# A minibinder at the surface of a YkgJ family protein

The starting design was a 93-residue minibinder that lay against its target, a YkgJ family cysteine cluster protein from Spirochaetales, mainly through its second helix and the long loop preceding it. All structures and binding effects described here were computed, and experiments might show something different.

Target sequence: MPAVSKPFYANGLLFSCTRCSECCRIDPGFVFLRKKDTEILVSALKMKYTEFVETYCRWVPGFDGTEQLSLKEKANYDCIFWDRGCSVYESRPLQCRTFPFWPSMLESAKYWKSMSCPGMGKGALHTRGEIELFLAQQRAEPVIERIAVKKPGEI

Starting design: GRRLLREFFRLIREAAEKAGLKPGRGGAIMAIFDEESYSPEDLYLLAVQLEPIAKVVERRDPEIGRKLQRLAEKKPELYEEIIEEYRRRRARQ

The predicted pose of the binder on its target:
Amino acid sequence: MPAVSKPFYANGLLFSCTRCSECCRIDPGFVFLRKKDTEILVSALKMKYTEFVETYCRWVPGFDGTEQLSLKEKANYDCIFWDRGCSVYESRPLQCRTFPFWPSMLESAKYWKSMSCPGMGKGALHTRGEIELFLAQQRAEPVIERIAVKKPGEI
Amino acid sequence: GRRLLREFFRLIREAAEKAGLKPGRGGAIMAIFDEESYSPEDLYLLAVQLEPIAKVVERRDPEIGRKLQRLAEKKPELYEEIIEEYRRRRARQ
Repeated sequence: MPAVSKPFYANGLLFSCTRCSECCRIDPGFVFLRKKDTEILVSALKMKYTEFVETYCRWVPGFDGTEQLSLKEKANYDCIFWDRGCSVYESRPLQCRTFPFWPSMLESAKYWKSMSCPGMGKGALHTRGEIELFLAQQRAEPVIERIAVKKPGEI
Repeated sequence: GRRLLREFFRLIREAAEKAGLKPGRGGAIMAIFDEESYSPEDLYLLAVQLEPIAKVVERRDPEIGRKLQRLAEKKPELYEEIIEEYRRRRARQ
């Protein structure tokens, strides 16, 4: 069997959040939500789930006939919860809580280095084991999906 | 056919280099690598946002933004190319 090479983060990566909020105010993007994210947010905001979805969320079409739940953005593409800081910082979705330790960014050192967060390369050491726990949590808590309803006349 | 997919990748890279389009939350702005380094799912998510991206880029670099807008007019064909790329990659596994 061929040997499995070590990931570039085998010796860990440095990161600490500086609360600069650039991740809430970047160019158009998505904040995908998991079931637990919505439970935490509706509790913090003292809302019913259906009201939360109608007010703060949008469904994003996938190419496989599903839609995935994401937060809305403001007209200027800031996250809907940005208001001079993340207004729900302590209740952030898993995607935001695990930033920058996402599967896509951890595929290579080049992807990792492409991120412009000022907390990268500084602060606390996150060991390989800790990074892999973040990845495992993201796998265990899938993004909320639904089956897209085809309209009459759509093929 | 991968013509629209290659043009898409080229324009996103050019927007990152010249118009400061940043790697985004949840939608991967892939700055550097060859086309094969992007998953078809990441390319699809970028394409879903092509019109908003074009608007943001146009404010910073009108020429690149207009090229992205013209590509957005061919969005259904671009989706077909992304889906076919997904099928090709699955067939190689």

Along binder helix 2, L45, V48 and Q49 gathered around target F30, while P52, I53 and V56 covered target P28 and R60 formed a salt bridge with target D27. Binder E41 and Y44, joined by I83 and Y86 from helix 3, surrounded target F63. The long loop reached target E22 and E73 through K22 and R25, and target Y111 through M30, F33 and S37.

Each mutant carried one or more swaps in the binder and was compared with the working design, the best one up to that point, which was initially the starting design.

## Helix 2 and the long loop

The model suggested that L45→N left affinity for the target far lower than before. The leucine had rested against target F30 and F32, and the mutant could not be placed on the target with confidence. Asparagine is shorter and polar, so it probably could not reproduce the close nonpolar fit of leucine against these rings.

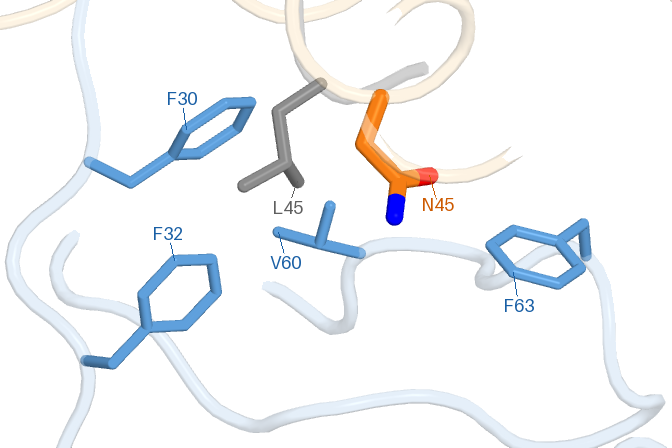
L45→N, overlaid on the working design's pose near target F30 and F32, with the old side chain in gray, the new one in orange and target residues in blue. These views use one predicted model apiece and draw its polar contacts as dashes; only those that persist from model to model count as bonds in the text.

It seemed from the prediction that R60→L left affinity much lower. The arginine had paired with target D27, and without it no reliable binding arrangement emerged. Leucine suits a helix but offers a carboxylate neither charge nor hydrogen bonds, which suggests that this salt bridge helped to hold the end of helix 2 in place.

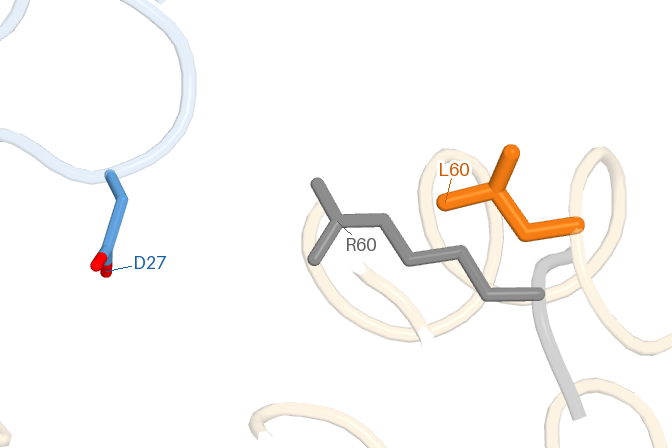
R60→L beside target D27.

Introduced into this binder, G20→N + L45→D + Q49→I was a large predicted setback for binding. G20 had only grazed target D27, but L45 had lain against target F30 and F32, and Q49 had touched target P28 and F30 while hydrogen bonding to the G29 backbone. The mutant's position was uncertain. A charge beside the aromatic rings and the loss of the glutamine amide were both plausible causes.

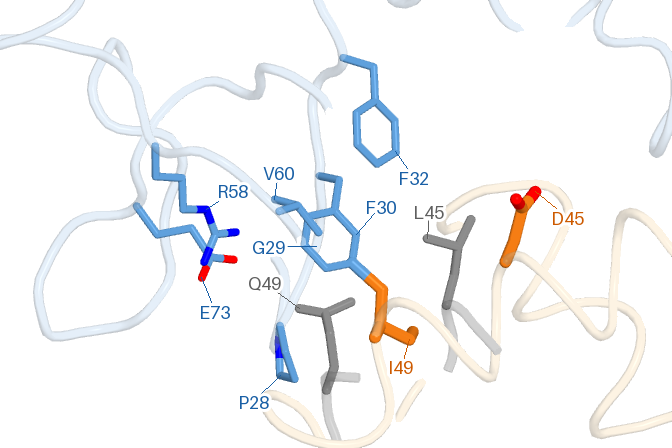
Q49→I and L45→D near target P28, G29, F30 and F32.

According to the model, R25→L + I32→V + Y44→Q reduced affinity sharply, and no dependable complex was found. Binder R25 had lain against target V31 and C79, paired with E73, and hydrogen bonded to the backbones of F30 and Y77. Binder Y44 had covered target G62 and F63 and bonded to the G62 backbone, whereas I32 had no steady contact. Losing either the arginine's charge or the tyrosine's ring could have contributed.

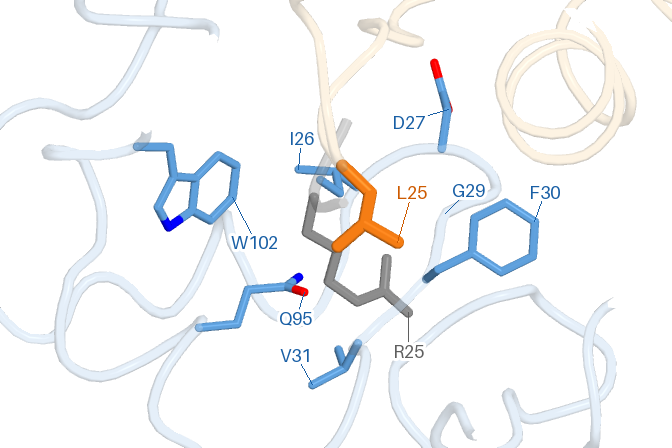
R25→L, overlaid on the working design's pose near target G29, F30 and V31.

P23→N + R25→N + R60→Y appeared to leave the computed affinity far lower. P23 had no lasting contact with the target, but the arginines had formed salt bridges with target E73 and D27. Neither asparagine nor tyrosine is charged, which may explain why the mutant found no convincing position.

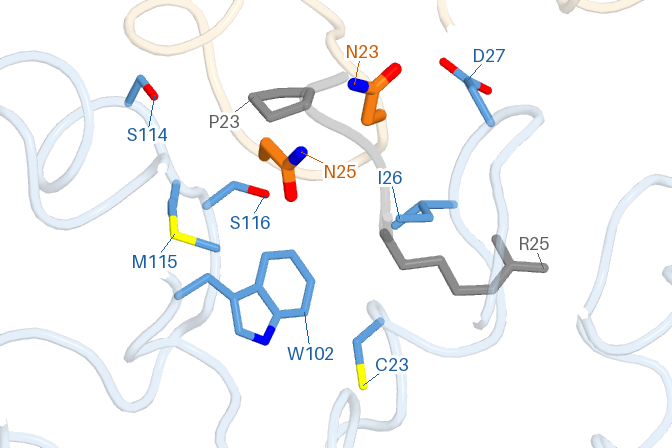
R25→N and P23→N, overlaid on the working design's pose near target C23, D27 and W102.

In this binder, F33→P + I53→A + R60→H was a severe setback for predicted binding, with no trustworthy placement. F33 had leaned on target K110 and Y111, I53 on target P28, and R60 had paired with target D27. Proline constrains a loop, alanine offers little nonpolar surface, and histidine is short and mostly neutral. Their effects could not be separated, although the result agreed with the earlier swaps of R60.

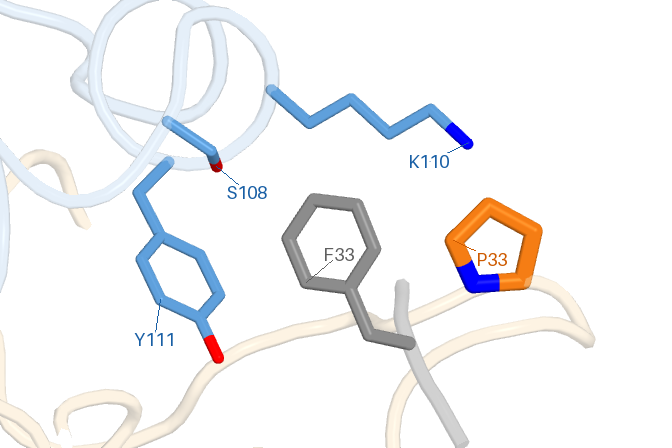
F33→P, overlaid on the working design's pose near target K110 and Y111.

The model indicated that G24→L + R25→Q + P52→K left affinity far below its previous level. The binder settled in a shifted position. Where G24 had merely brushed target W102, leucine met D27, P28 and G29, and K52 kept the proline's contacts with target P28 and Y77. Binder G27 also gained a backbone hydrogen bond to target S104, and M30 reached target M105. Q25, however, bonded only to the target's F30 backbone, so the additions may have failed to make up for the arginine's salt bridge and wider contacts.

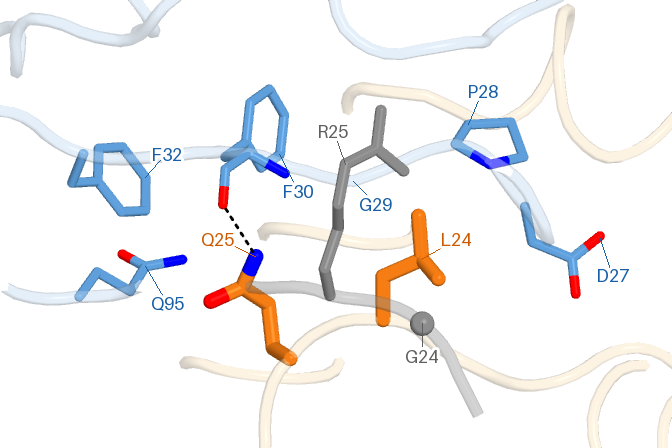
R25→Q and G24→L near target D27, P28, G29 and F30, with the old binder overlaid on the new pose.

## The target's P61–F63 and D27–F30 loops

It seemed that Y44→W + P76→E + Y79→K left predicted affinity higher. Tryptophan kept the tyrosine's contacts with target G62 and F63, extended them to P61, and hydrogen bonded to the backbone of P61 in place of G62. Its broad ring and NH donor plausibly suited this loop, outweighing the loss of binder F33's contacts with target K110 and Y111. Positions 76 and 79 had no steady target contact before or after, but an indirect contribution could not be excluded. This mutant became the working design, carrying all three swaps forward.

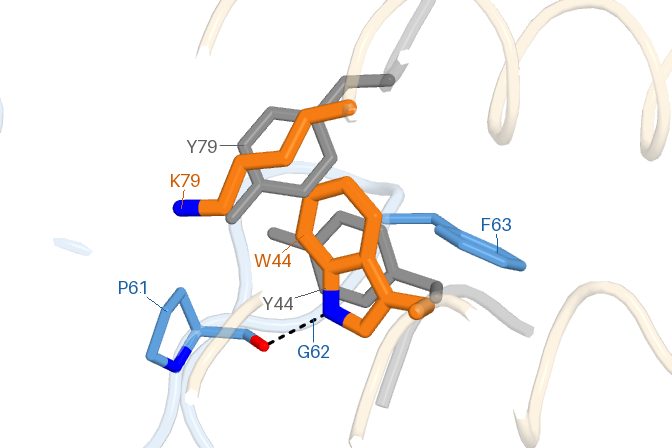
Y44→W and Y79→K, shown with target P61, G62 and F63.

Introduced into the new working design, L21→I was a setback for modelled binding. Leucine had rested against target D27, which isoleucine hardly reached. The two are equal in size and similarly nonpolar, so the likely cause was shape, since isoleucine branches closer to the backbone.

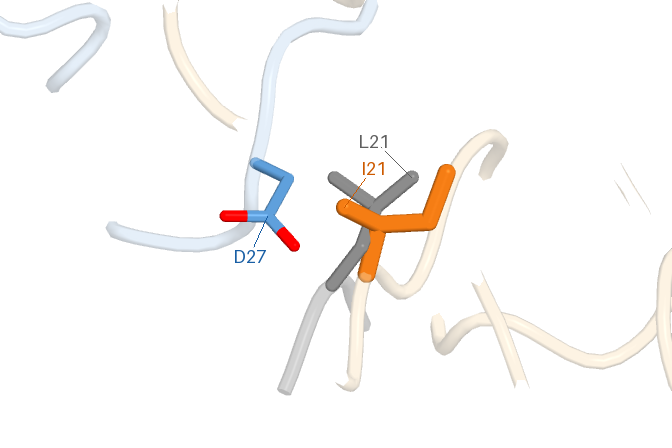
L21→I beside target D27.

The model suggested that Q49→F left affinity lower than before. Phenylalanine touched target P28, G29, F30 and E73, a wider area than glutamine had covered, but gave up the hydrogen bond to the G29 backbone. The added surface apparently did not compensate for that polar contact, and it brought a nonpolar ring up to an acidic side chain.

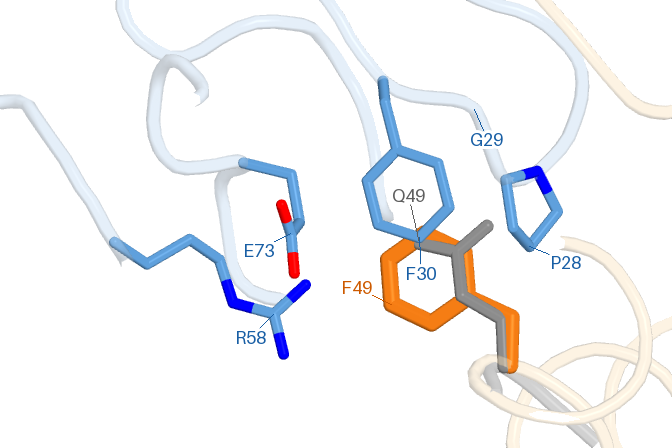
Q49→F among target P28, G29, F30 and E73.

G26→L + W44→R + L45→I appeared to leave predicted affinity much lower, and the binder's position became unclear. G26 had scarcely met target M115, while W44 had covered target P61 to F63 and L45 had fitted against target F30 and F32. The mutant stiffened the loop, traded a broad ring for a flexible charged chain and altered the branching at position 45. Any of these could have been responsible.

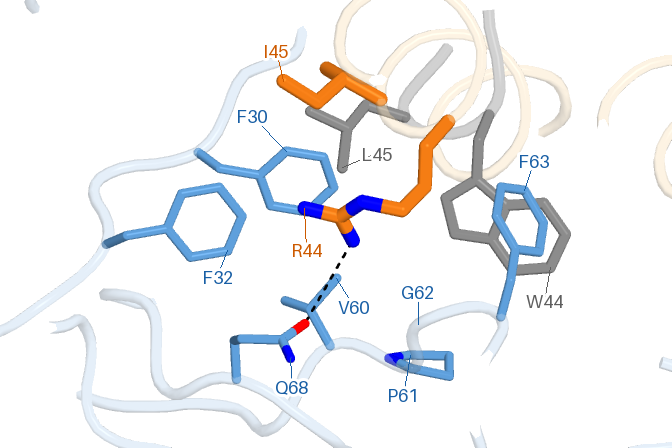
W44→R and L45→I near target F30, F32, P61, G62 and F63.

## The edges of the interface and helix 3

In the working design, E41→F + K55→H + I82→T was a major predicted setback for binding. Binder E41 and I82 had both been touching target F63, and K55 had lightly brushed target Y77. No reliable complex was obtained. Phenylalanine may have crowded the space around F63, or threonine may have offered it too little nonpolar surface.

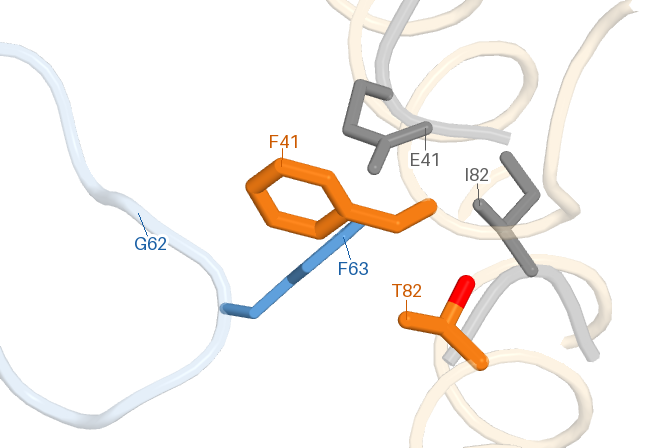
E41→F and I82→T, overlaid on the working design's pose near target G62 and F63.

The model indicated that M30→A + P40→S + P52→V lowered affinity. M30 had by now only a glancing contact with target S114, and alanine lay against target Y111 instead. Position 40 stayed at the fringe of target F63, and V52 kept the proline's contacts with target P28 and Y77. Elsewhere, binder R25 gained contact with target F30 and I29 with target M105, while F33 made a backbone hydrogen bond to target K110. The contacts did not explain the decline.

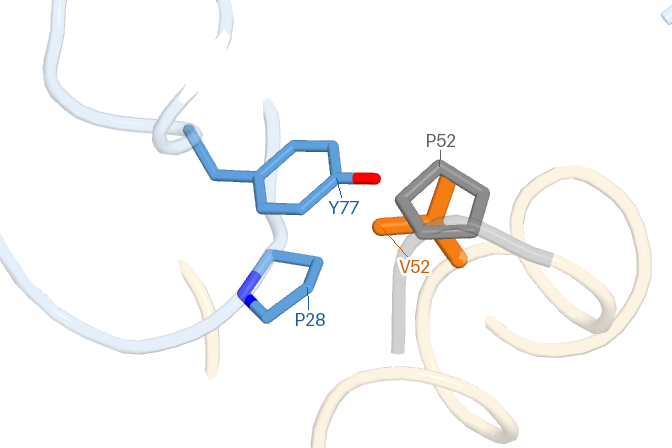
P52→V beside target P28 and Y77.

It seemed that R25→A + G26→L + E41→F left computed affinity far lower. In the working design, R25 had paired with target E73 and bonded to the backbones of C23 and G29, despite lying near the like-charged target R58. The mutant shifted, bringing A25 against target W102 and L26 against target F30 and F32, far from the glycine's faint contact with M115. F41 still touched target F63. The new nonpolar contacts probably could not replace the arginine's polar ones, though its loss was not tested alone.

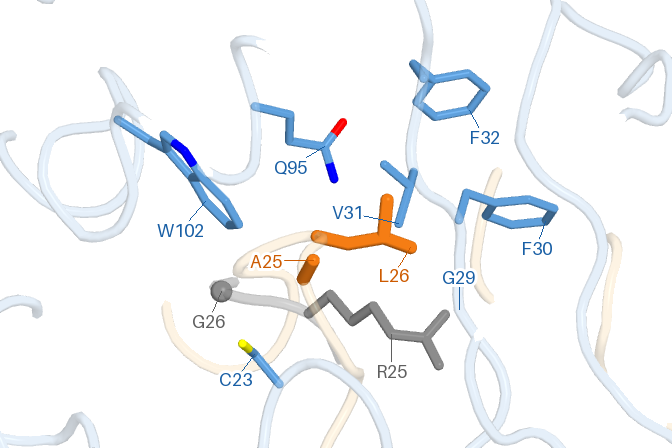
R25→A and G26→L near target C23, G29, F30, F32 and W102.

Introduced together, M30→E + P40→A + I53→E were a large setback for predicted binding and left the placement unresolved. M30 and P40 had been marginal contacts of target S114 and F63, whereas I53 had sat against target P28. A glutamate there would face a nonpolar ring next to the acidic target D27, a plausible mismatch, although the other swaps may have shared the blame.

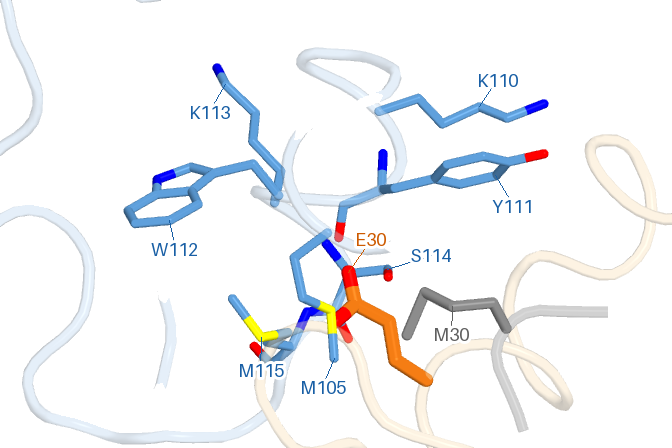
M30→E, overlaid on the working design's pose near target M105, Y111, S114 and M115.

The model suggested that L21→R + I53→N + Y86→L left affinity much lower than before. The original residues had rested against target D27, P28 and F63, respectively, and the mutant could not be positioned with any certainty. Arginine might in principle have paired with D27, but any such benefit seemed too small to offset the changed shapes and the polar asparagine facing P28.

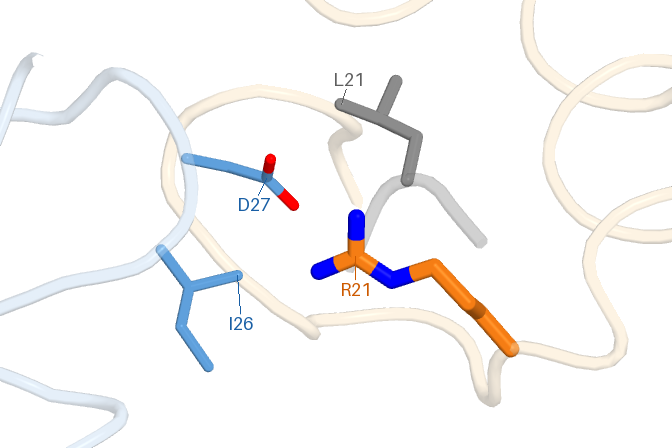
L21→R, overlaid on the working design's pose near target I26 and D27.

Y86→I appeared to leave predicted affinity higher. Isoleucine kept the tyrosine's contact with target F63, which gained binder R90 as a neighbor and lost binder I83. The more compact side chain may have let helix 3 settle differently against the ring. This swap was carried forward.

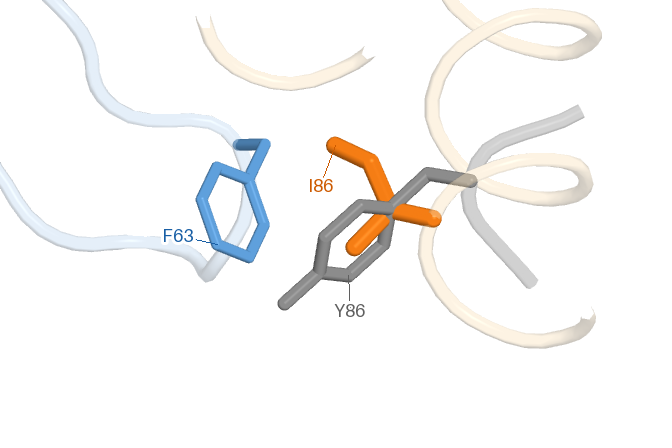
Y86→I beside target F63.

## What the target wants from a binder

That last mutant was the best overall, differing from the start by Y44→W + P76→E + Y79→K + Y86→I. It was predicted to bind far better than the starting design, with a confidently modelled interface. Its long loop also placed A28 against target W102 and M105, M30 among target M105, Y111, S114 and M115, and D34 in a salt bridge with target K110.

Final design: GRRLLREFFRLIREAAEKAGLKPGRGGAIMAIFDEESYSPEDLWLLAVQLEPIAKVVERRDPEIGRKLQRLAEKKEELKEEIIEEIRRRRARQ

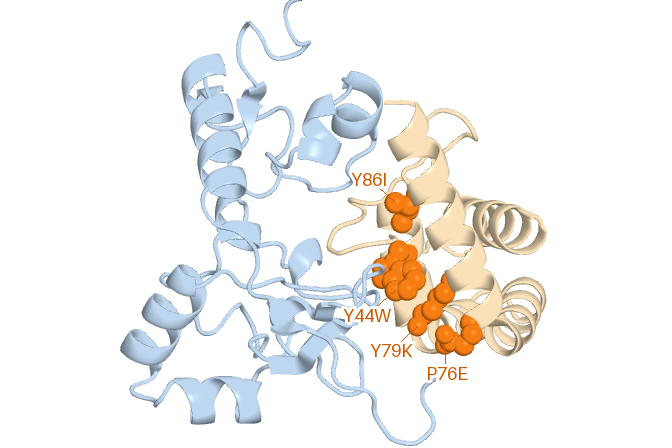
The final complex, with the target in pale blue, the binder in pale orange and the side chains that differ from the start as orange spheres.

The predictions favored a closely fitted nonpolar face on helix 2, with leucine at binder position 45 against target F30 and F32, supported by V48, and with P52, I53 and V56 over target P28. Around target F63, they favored isoleucine over tyrosine at position 86 and a broad, hydrogen-bonding ring such as tryptophan at 44, though the latter was introduced alongside other swaps. At position 21, leucine suited target D27 better than isoleucine did.

The favored polar contacts were glutamine at binder position 49 for the target's G29 backbone, arginine at 60 for target D27 and, on evidence from combined swaps only, arginine at 25 for target E73. The predictions argued against removing these charges, putting polar or acidic side chains at 45 or 53, and exchanging loop glycines 24 or 26 for leucine, although the changes at 24, 26 and 53 were never isolated. They also argued against seeking extra contact at the cost of a well-placed hydrogen bond or salt bridge.